Target, large ribosomal subunit protein bL12 from Gammaproteobacteria (possibly one domain of it): MKITNEEIINAISNMNILELTELTNLIEKKFNISIQNQQIASNPEHVEEKSKPEEKLTFTIIMTSYGDNKLNVIKTIRTILDLGLKEAKDFVEKLPATIKENVQKSDIEKIKTALEISGAKIEIR

Starting binder, a 126-residue nanobody (VHH): QVQLVESGGGLVQAGDSLRLSCAASGRISSIYSVAWFRQAPGKEREFVAAIRWEFGITYYADSVRGRFTISKDNAKNTVNLRMNSLKSEDTAIYYCAARLEPGGGRYRVVGGYKYWGQGTQVTVSS

Predicted starting complex, target first:
């Protein structure tokens, strides 16, 4: 017996959150895939849960530590972000702090390498 | 030497969108940042937006934040300004400018920009 796409949508719309989570897990298992929630996560006002990590297309670069050479990191962040001295000192003193959001995977290494050479610790989320 | 050529200006109605482009040529590897400035008749040049050439970090004037988006097309060496929700107050000649050195946070200051384009007119009618 063949079920139409509309019948599938109706069944899903009647499911509670627990049933939907279980269905998602079964689909992932059956098809040996990870369901990407980037399309679903485009609904930011109701992002109470991201059911699981998935392959990301864009990333956020965060400085978590200035490491052993605070002054060198301050100089580097001033040049990368075009900050005045006070702003750069404030930046590294309020870590962790976001350097750039929505970075393509291919662009990550350029920024990360520049900051890690100065001694900073960088996290990619 | 760096050369900058703006394009994309024109006459539009309030609420419309428009996209300006700034094509960079010459010694583009020496560019630190590119900015858009604008000048309405009888007024001084005012900062609109800037982008770090190498790293893509962006800055906006408060009057355009949320409406304008600056971006860089690395394949074409072009800096774009997408202008949404245009208002009559946005009417001006828009200039693209490049600086070669960090400004210590002074990305809004005209005097730090060494290379300038010829400007492109944007007119927003009601």

The site on bL12 comprised helical residues Arg78 to Leu81, the adjoining Asp82 to Gly84 loop, strand residues Ile99 and Lys100, and helical residues Asp107, Lys110, Ile111 and Ala114. The nanobody's CDR2 lay across Ile80, Leu81, Lys100 and the helix bearing Lys110, while CDR1 and CDR3 met the target around Asp82. Numbering is sequential along each chain and follows no antibody scheme.

Every structure and binding outcome here came from computation, with nothing measured experimentally. Each step was made on, and compared with, the best design so far, called the baseline.

Step 1 was F55N, in CDR2, where Phe55 had rested against the target's Ile80, Lys110, Ile111 and Ala114. The substitution was predicted to weaken binding greatly and was dropped. The variant could not be placed reliably on the target. A small polar amide was probably a poor replacement for an aromatic ring on this largely nonpolar patch.

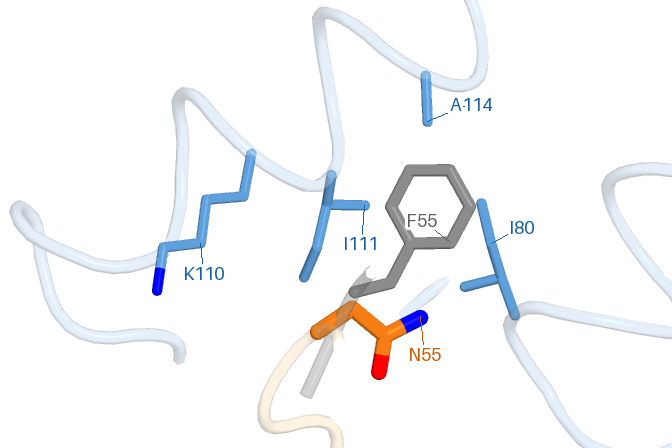
F55N beside target Ile80, Lys110, Ile111 and Ala114, with the old side chain in gray, the new one in orange and target residues in blue. Dashes in these pictures mark polar contacts in a single prediction; the text follows the consensus of the predictions, so the two can differ.

Step 2, F55S, replaced the same ring and its contacts with the target's Ile80, Lys110, Ile111 and Ala114. Predicted binding again weakened sharply, so Phe55 stayed. No dependable pose emerged. Serine is smaller still than asparagine, and together the results suggested that the patch needed a bulky hydrophobic cover.

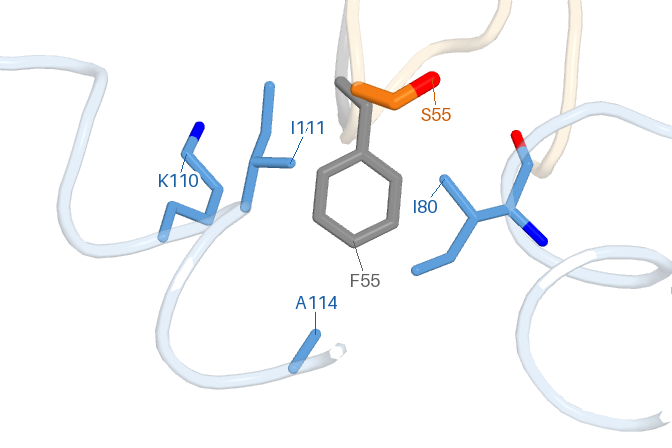
F55S laid onto the earlier design's pose, with target Ile80, Lys110, Ile111 and Ala114.

In step 3, Y59L removed a CDR2 tyrosine that had hydrogen-bonded to the backbone of target Leu81. This was predicted to weaken binding and was not kept. The variant's placement was uncertain, but leucine has no side-chain donor and could not have supplied that bond, which may explain the result.

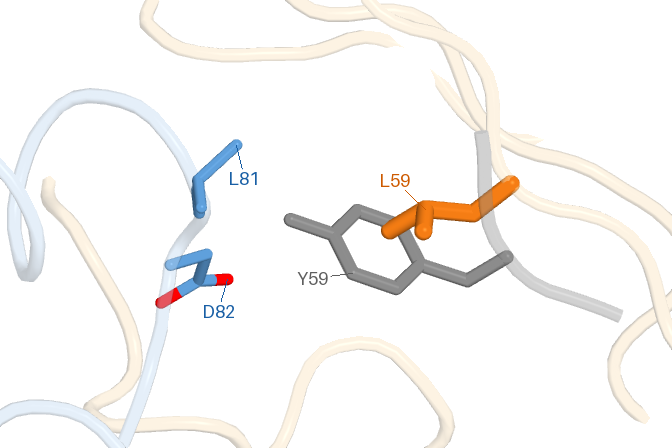
Y59L with target Leu81 and Asp82.

Step 4 combined E54V/G105H. The backbone of Glu54, in CDR2, had hydrogen-bonded to target Lys110, and that of Gly105, in CDR3, to both the backbone and side chain of target Asp82. The pair was predicted to weaken binding substantially and was discarded. Without a trustworthy pose, the cause was unclear. Valine removed a negative charge near a lysine and histidine added bulk to a glycine-rich loop, but this step could not separate the two effects.

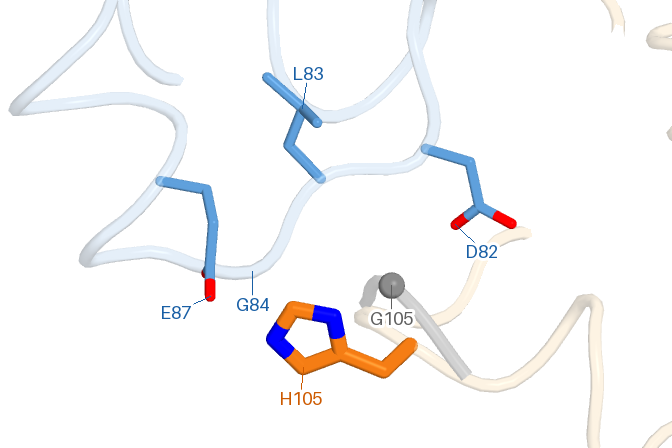
G105H from E54V/G105H, laid onto the earlier design's pose, with target Asp82, Leu83, Gly84 and Glu87.

Step 5 made G105K alone, at the glycine whose backbone held target Asp82. Weaker binding was predicted, and the baseline stood. The modelled complex was too uncertain to show new contacts. Lysine might seem a natural partner for aspartate, but the existing bonds came from the main chain and may have depended on glycine's small size or flexibility.

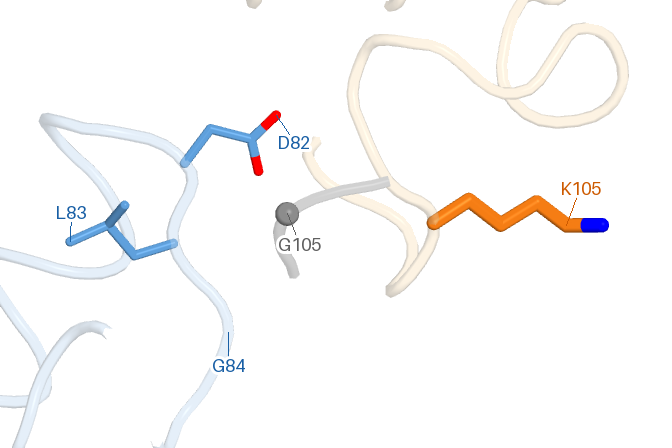
G105K laid onto the earlier design's pose, with target Asp82, Leu83 and Gly84.

Step 6 put G105H by itself at that same backbone contact with target Asp82. It too was predicted to weaken binding and was set aside. Again there was no reliable pose, consistent with a loop that had little room for a side chain. The loss was milder than in step 4, suggesting that E54V had added to the damage there.

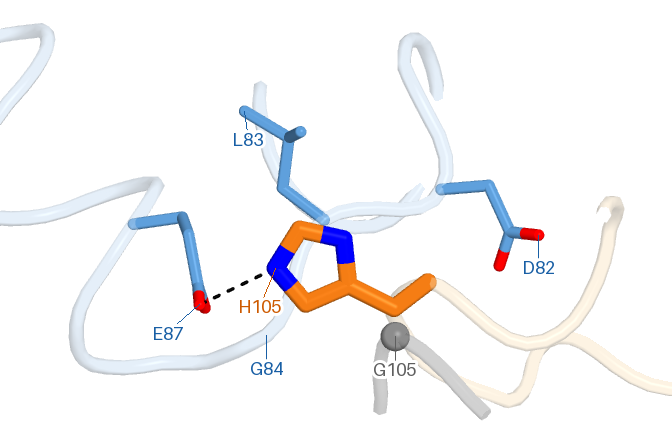
G105H with target Asp82, Leu83, Gly84 and Glu87.

Step 7, I57Y, changed a CDR2 isoleucine nestled against the target's Ile80, Leu81 and Lys100. The prediction was for weaker binding, and Ile57 remained. The variant did not settle convincingly on the target. A long, flat ring may have fitted poorly where a compact branched side chain had sat.

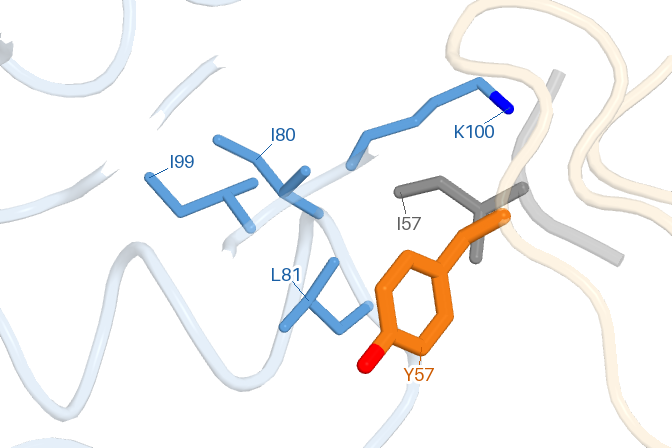
I57Y with target Ile80, Leu81, Ile99 and Lys100.

Step 8 tried I57E against the same target residues, Ile80, Leu81 and Lys100. This substitution was predicted to weaken binding severely and was rejected. Its pose was also unresolved. Pressing a carboxylate against nonpolar side chains probably cost more than any attraction to the target's Lys100 could repay.

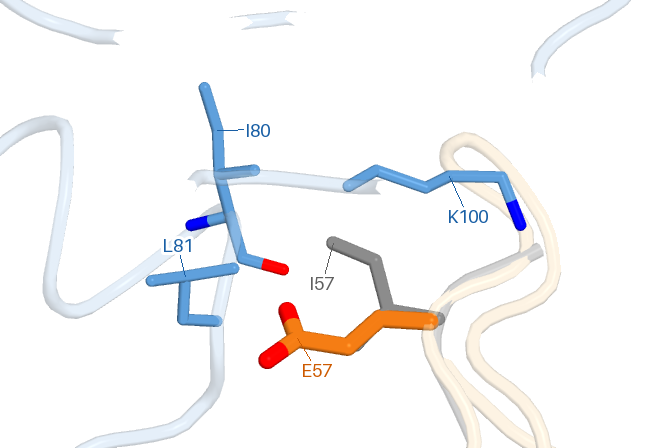
I57E laid onto the earlier design's pose, with target Ile80, Leu81 and Lys100.

Step 9 was G103S, in CDR3, where Gly103 had made a backbone hydrogen bond to target Asp82. It was predicted to strengthen binding and became the baseline. Ser103 kept that bond and also reached Asp82 with its hydroxyl. A small donor suits a carboxylate, and the added interaction was the likely source of the gain.

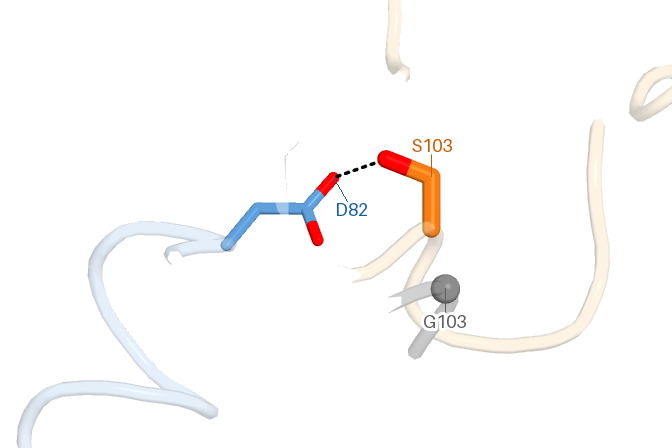
G103S with target Asp82.

In step 10, Y59R replaced the tyrosine bonded to the backbone of target Leu81. Predicted binding strengthened, and the substitution was carried forward alongside G103S. Arg59 bonded to the same backbone. Like tyrosine, and unlike leucine, arginine offers a donor at long reach. Its charge may have made it a better partner for a carbonyl, although the contacts alone did not explain its advantage.

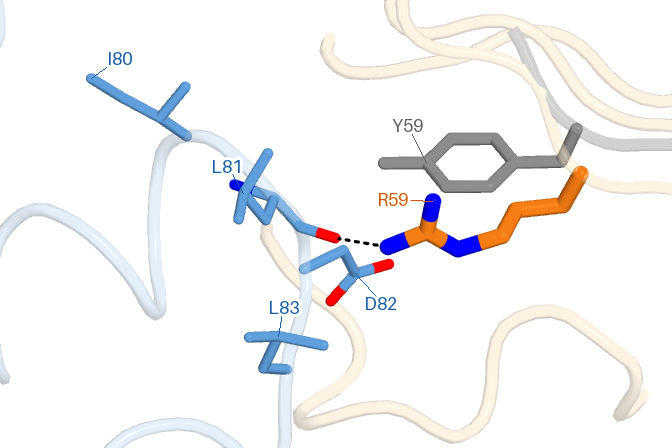
Y59R with target Ile80, Leu81, Asp82 and Leu83.

Step 11 paired G56D/R59Y in CDR2. The backbone of Gly56 had bonded to target Lys100, and the side chain of Arg59 to the backbone of target Leu81. A large weakening of binding was predicted, and neither substitution was kept. Both bonds survived, but Asp56 sat close to the target's Asp107. Repulsion between these carboxylates probably compounded the cost of reversing step 10.

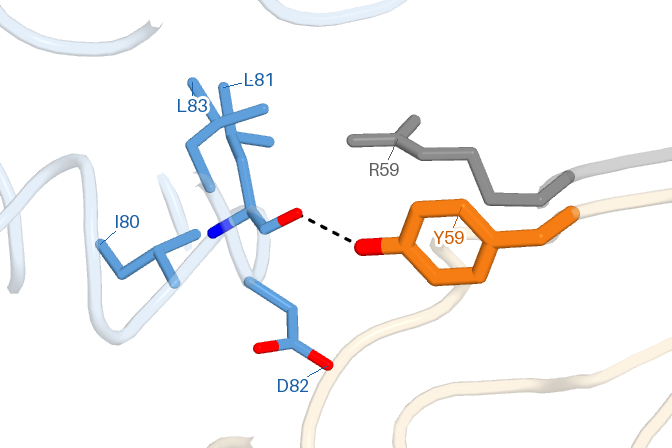
R59Y from G56D/R59Y, with target Ile80, Leu81, Asp82 and Leu83.

Step 12, F55W, enlarged the ring that lay on the target's Ile80, Lys110, Ile111 and Ala114. It was predicted to weaken binding, leaving the baseline unchanged. Trp55 touched all the same residues and showed a backbone hydrogen bond to target Lys100, so the contacts did not account for the loss.

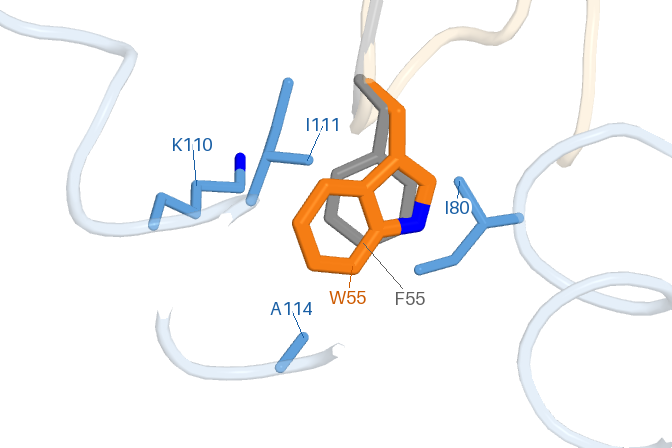
F55W with the old binder laid onto the new pose, beside target Ile80, Lys110, Ile111 and Ala114.

Step 13 introduced Y32F/P102M. Tyr32, in CDR1, had leaned on the target's Thr79 and Asp82 and hydrogen-bonded to the Thr79 backbone, while Pro102, in CDR3, had only grazed those residues. Together the substitutions were predicted to strengthen binding, and both entered the baseline. Phe32 retained only the contact with Asp82, and Met102 lay against the target's Arg78 and Thr79. The binder's Gly105 lost its bond to the Asp82 side chain but kept the one to the backbone. New packing may have outweighed the lost bonds, though neither substitution was tested alone.

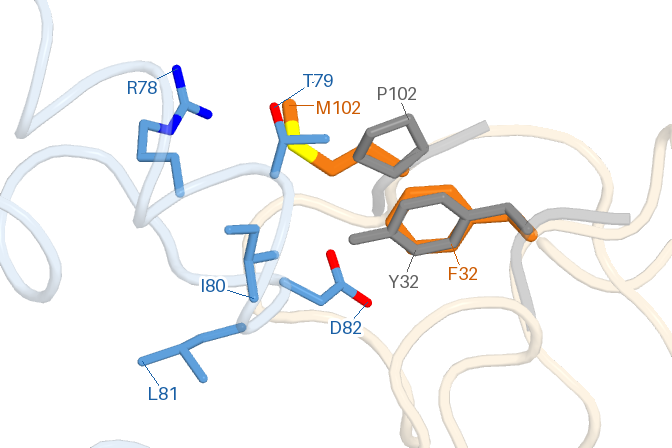
Y32F/P102M with target Arg78, Thr79, Ile80, Leu81 and Asp82.

Step 14 revisited G105K on this baseline, in which Gly105 was bonded backbone to backbone with target Asp82. Binding was predicted to weaken markedly, and glycine was retained. Lys105 found no stable partner, and the binder's Ser103 and Gly104 lost their bonds to Asp82. Elsewhere, binder Arg99 and Arg106 formed salt bridges with target Asp82 and Glu87 respectively, and binder Phe32 touched target Thr79. CDR3 had apparently rearranged, and the new contacts seemed a poor exchange for the original hydrogen bonds.

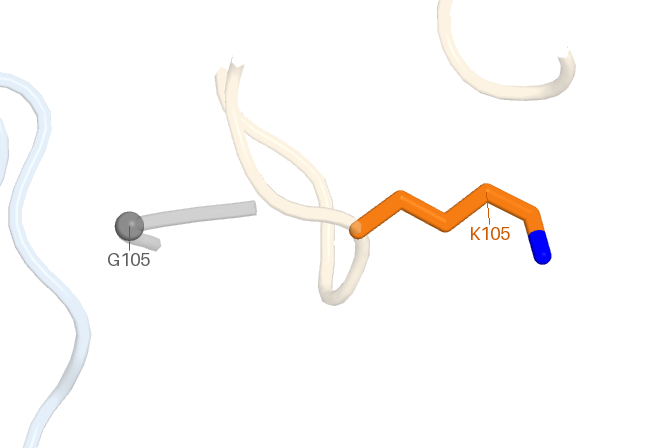
G105K with the old binder laid onto the new pose, and no target residue close enough to be drawn.

Step 15 made G105Y/Y107K in CDR3, replacing the glycine bonded to the backbone of target Asp82 and a tyrosine that had scarcely reached that residue. The combination was predicted to weaken binding greatly and was dropped. Tyr105 lay on target Gly84 and bonded to the backbone of target Lys86. Lys107 touched Asp82, bonded to its backbone and formed a salt bridge with target Glu87. The binder's Arg99 also paired with Asp82, and its Phe32 touched target Thr79. However, the bond from the Ser103 hydroxyl to Asp82 disappeared, as did the backbone bond between binder Gly104 and target Gly84. Disruption of the loop was again a plausible cause, but the substitutions' shares were unresolved.

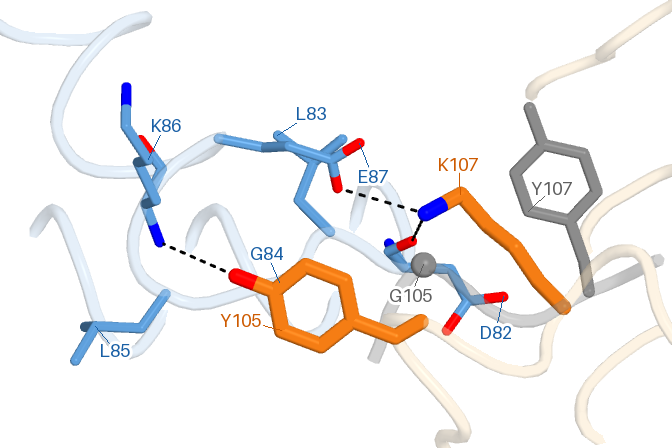
G105Y/Y107K with target Asp82, Leu83, Gly84, Leu85, Lys86 and Glu87.

Step 16 returned to F55W. In this baseline, Phe55 rested on the target's Ile80, Lys110 and Ile111 and made a backbone hydrogen bond to target Lys100. Predicted binding was essentially unchanged, so Phe55 stayed. Trp55 preserved those contacts and also reached target Ala114. Taken with step 12, this suggested that the patch could accommodate a larger ring but gained nothing from it.

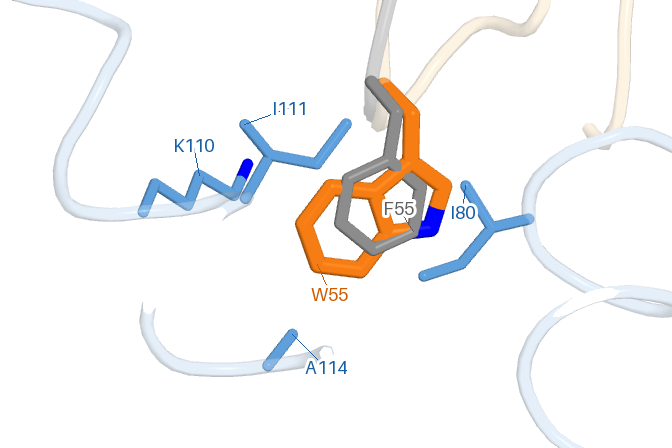
F55W with target Ile80, Lys110, Ile111 and Ala114.

The best design overall came from step 13 and carried Y32F/Y59R/P102M/G103S. It was predicted to bind far more strongly than the starting nanobody, with moderate confidence in the modelled interface.

Final sequence: QVQLVESGGGLVQAGDSLRLSCAASGRISSIFSVAWFRQAPGKEREFVAAIRWEFGITRYADSVRGRFTISKDNAKNTVNLRMNSLKSEDTAIYYCAARLEMSGGRYRVVGGYKYWGQGTQVTVSS

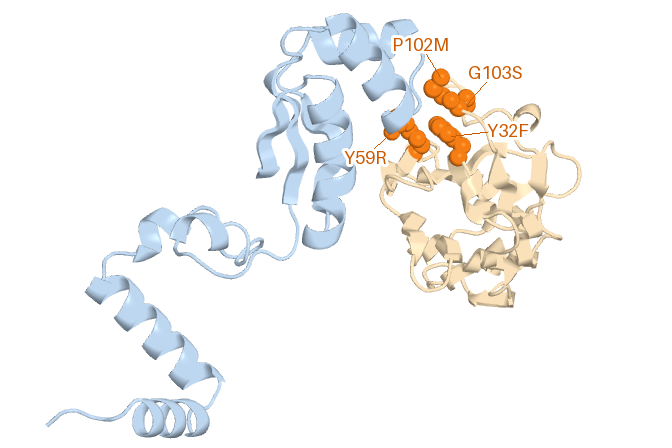
The whole final complex, with the target in pale blue, the binder in pale orange and side chains that differ from the start as orange spheres.

In CDR2, the predictions favored an aromatic ring at binder position 55, with phenylalanine sufficient, and a compact hydrophobic side chain at 57. These covered the target's Ile80, Leu81 and Ile111 and the neighboring lysines. Position 59 called for a long donor to the target's Leu81 backbone, with arginine the best tried. The binder's Arg52 bonded to the backbone of target Thr79 and Ile80 in both the starting and final designs but was never varied.

Around the target's Asp82 and Gly84, the predictions favored a close-fitting CDR3 backbone, with a small hydroxyl donor at 103 and glycine at 105, flanking the untested Gly104. Binder Phe32 and Met102 were favored as a pair beside the target's Arg78, Thr79 and Asp82. The choices to avoid were small polar residues at 55, tyrosine or an acid at 57, leucine at 59, bulky residues at 105 even when new salt bridges appeared, and probably valine at 54 or an acid at 56 near the target's Asp107.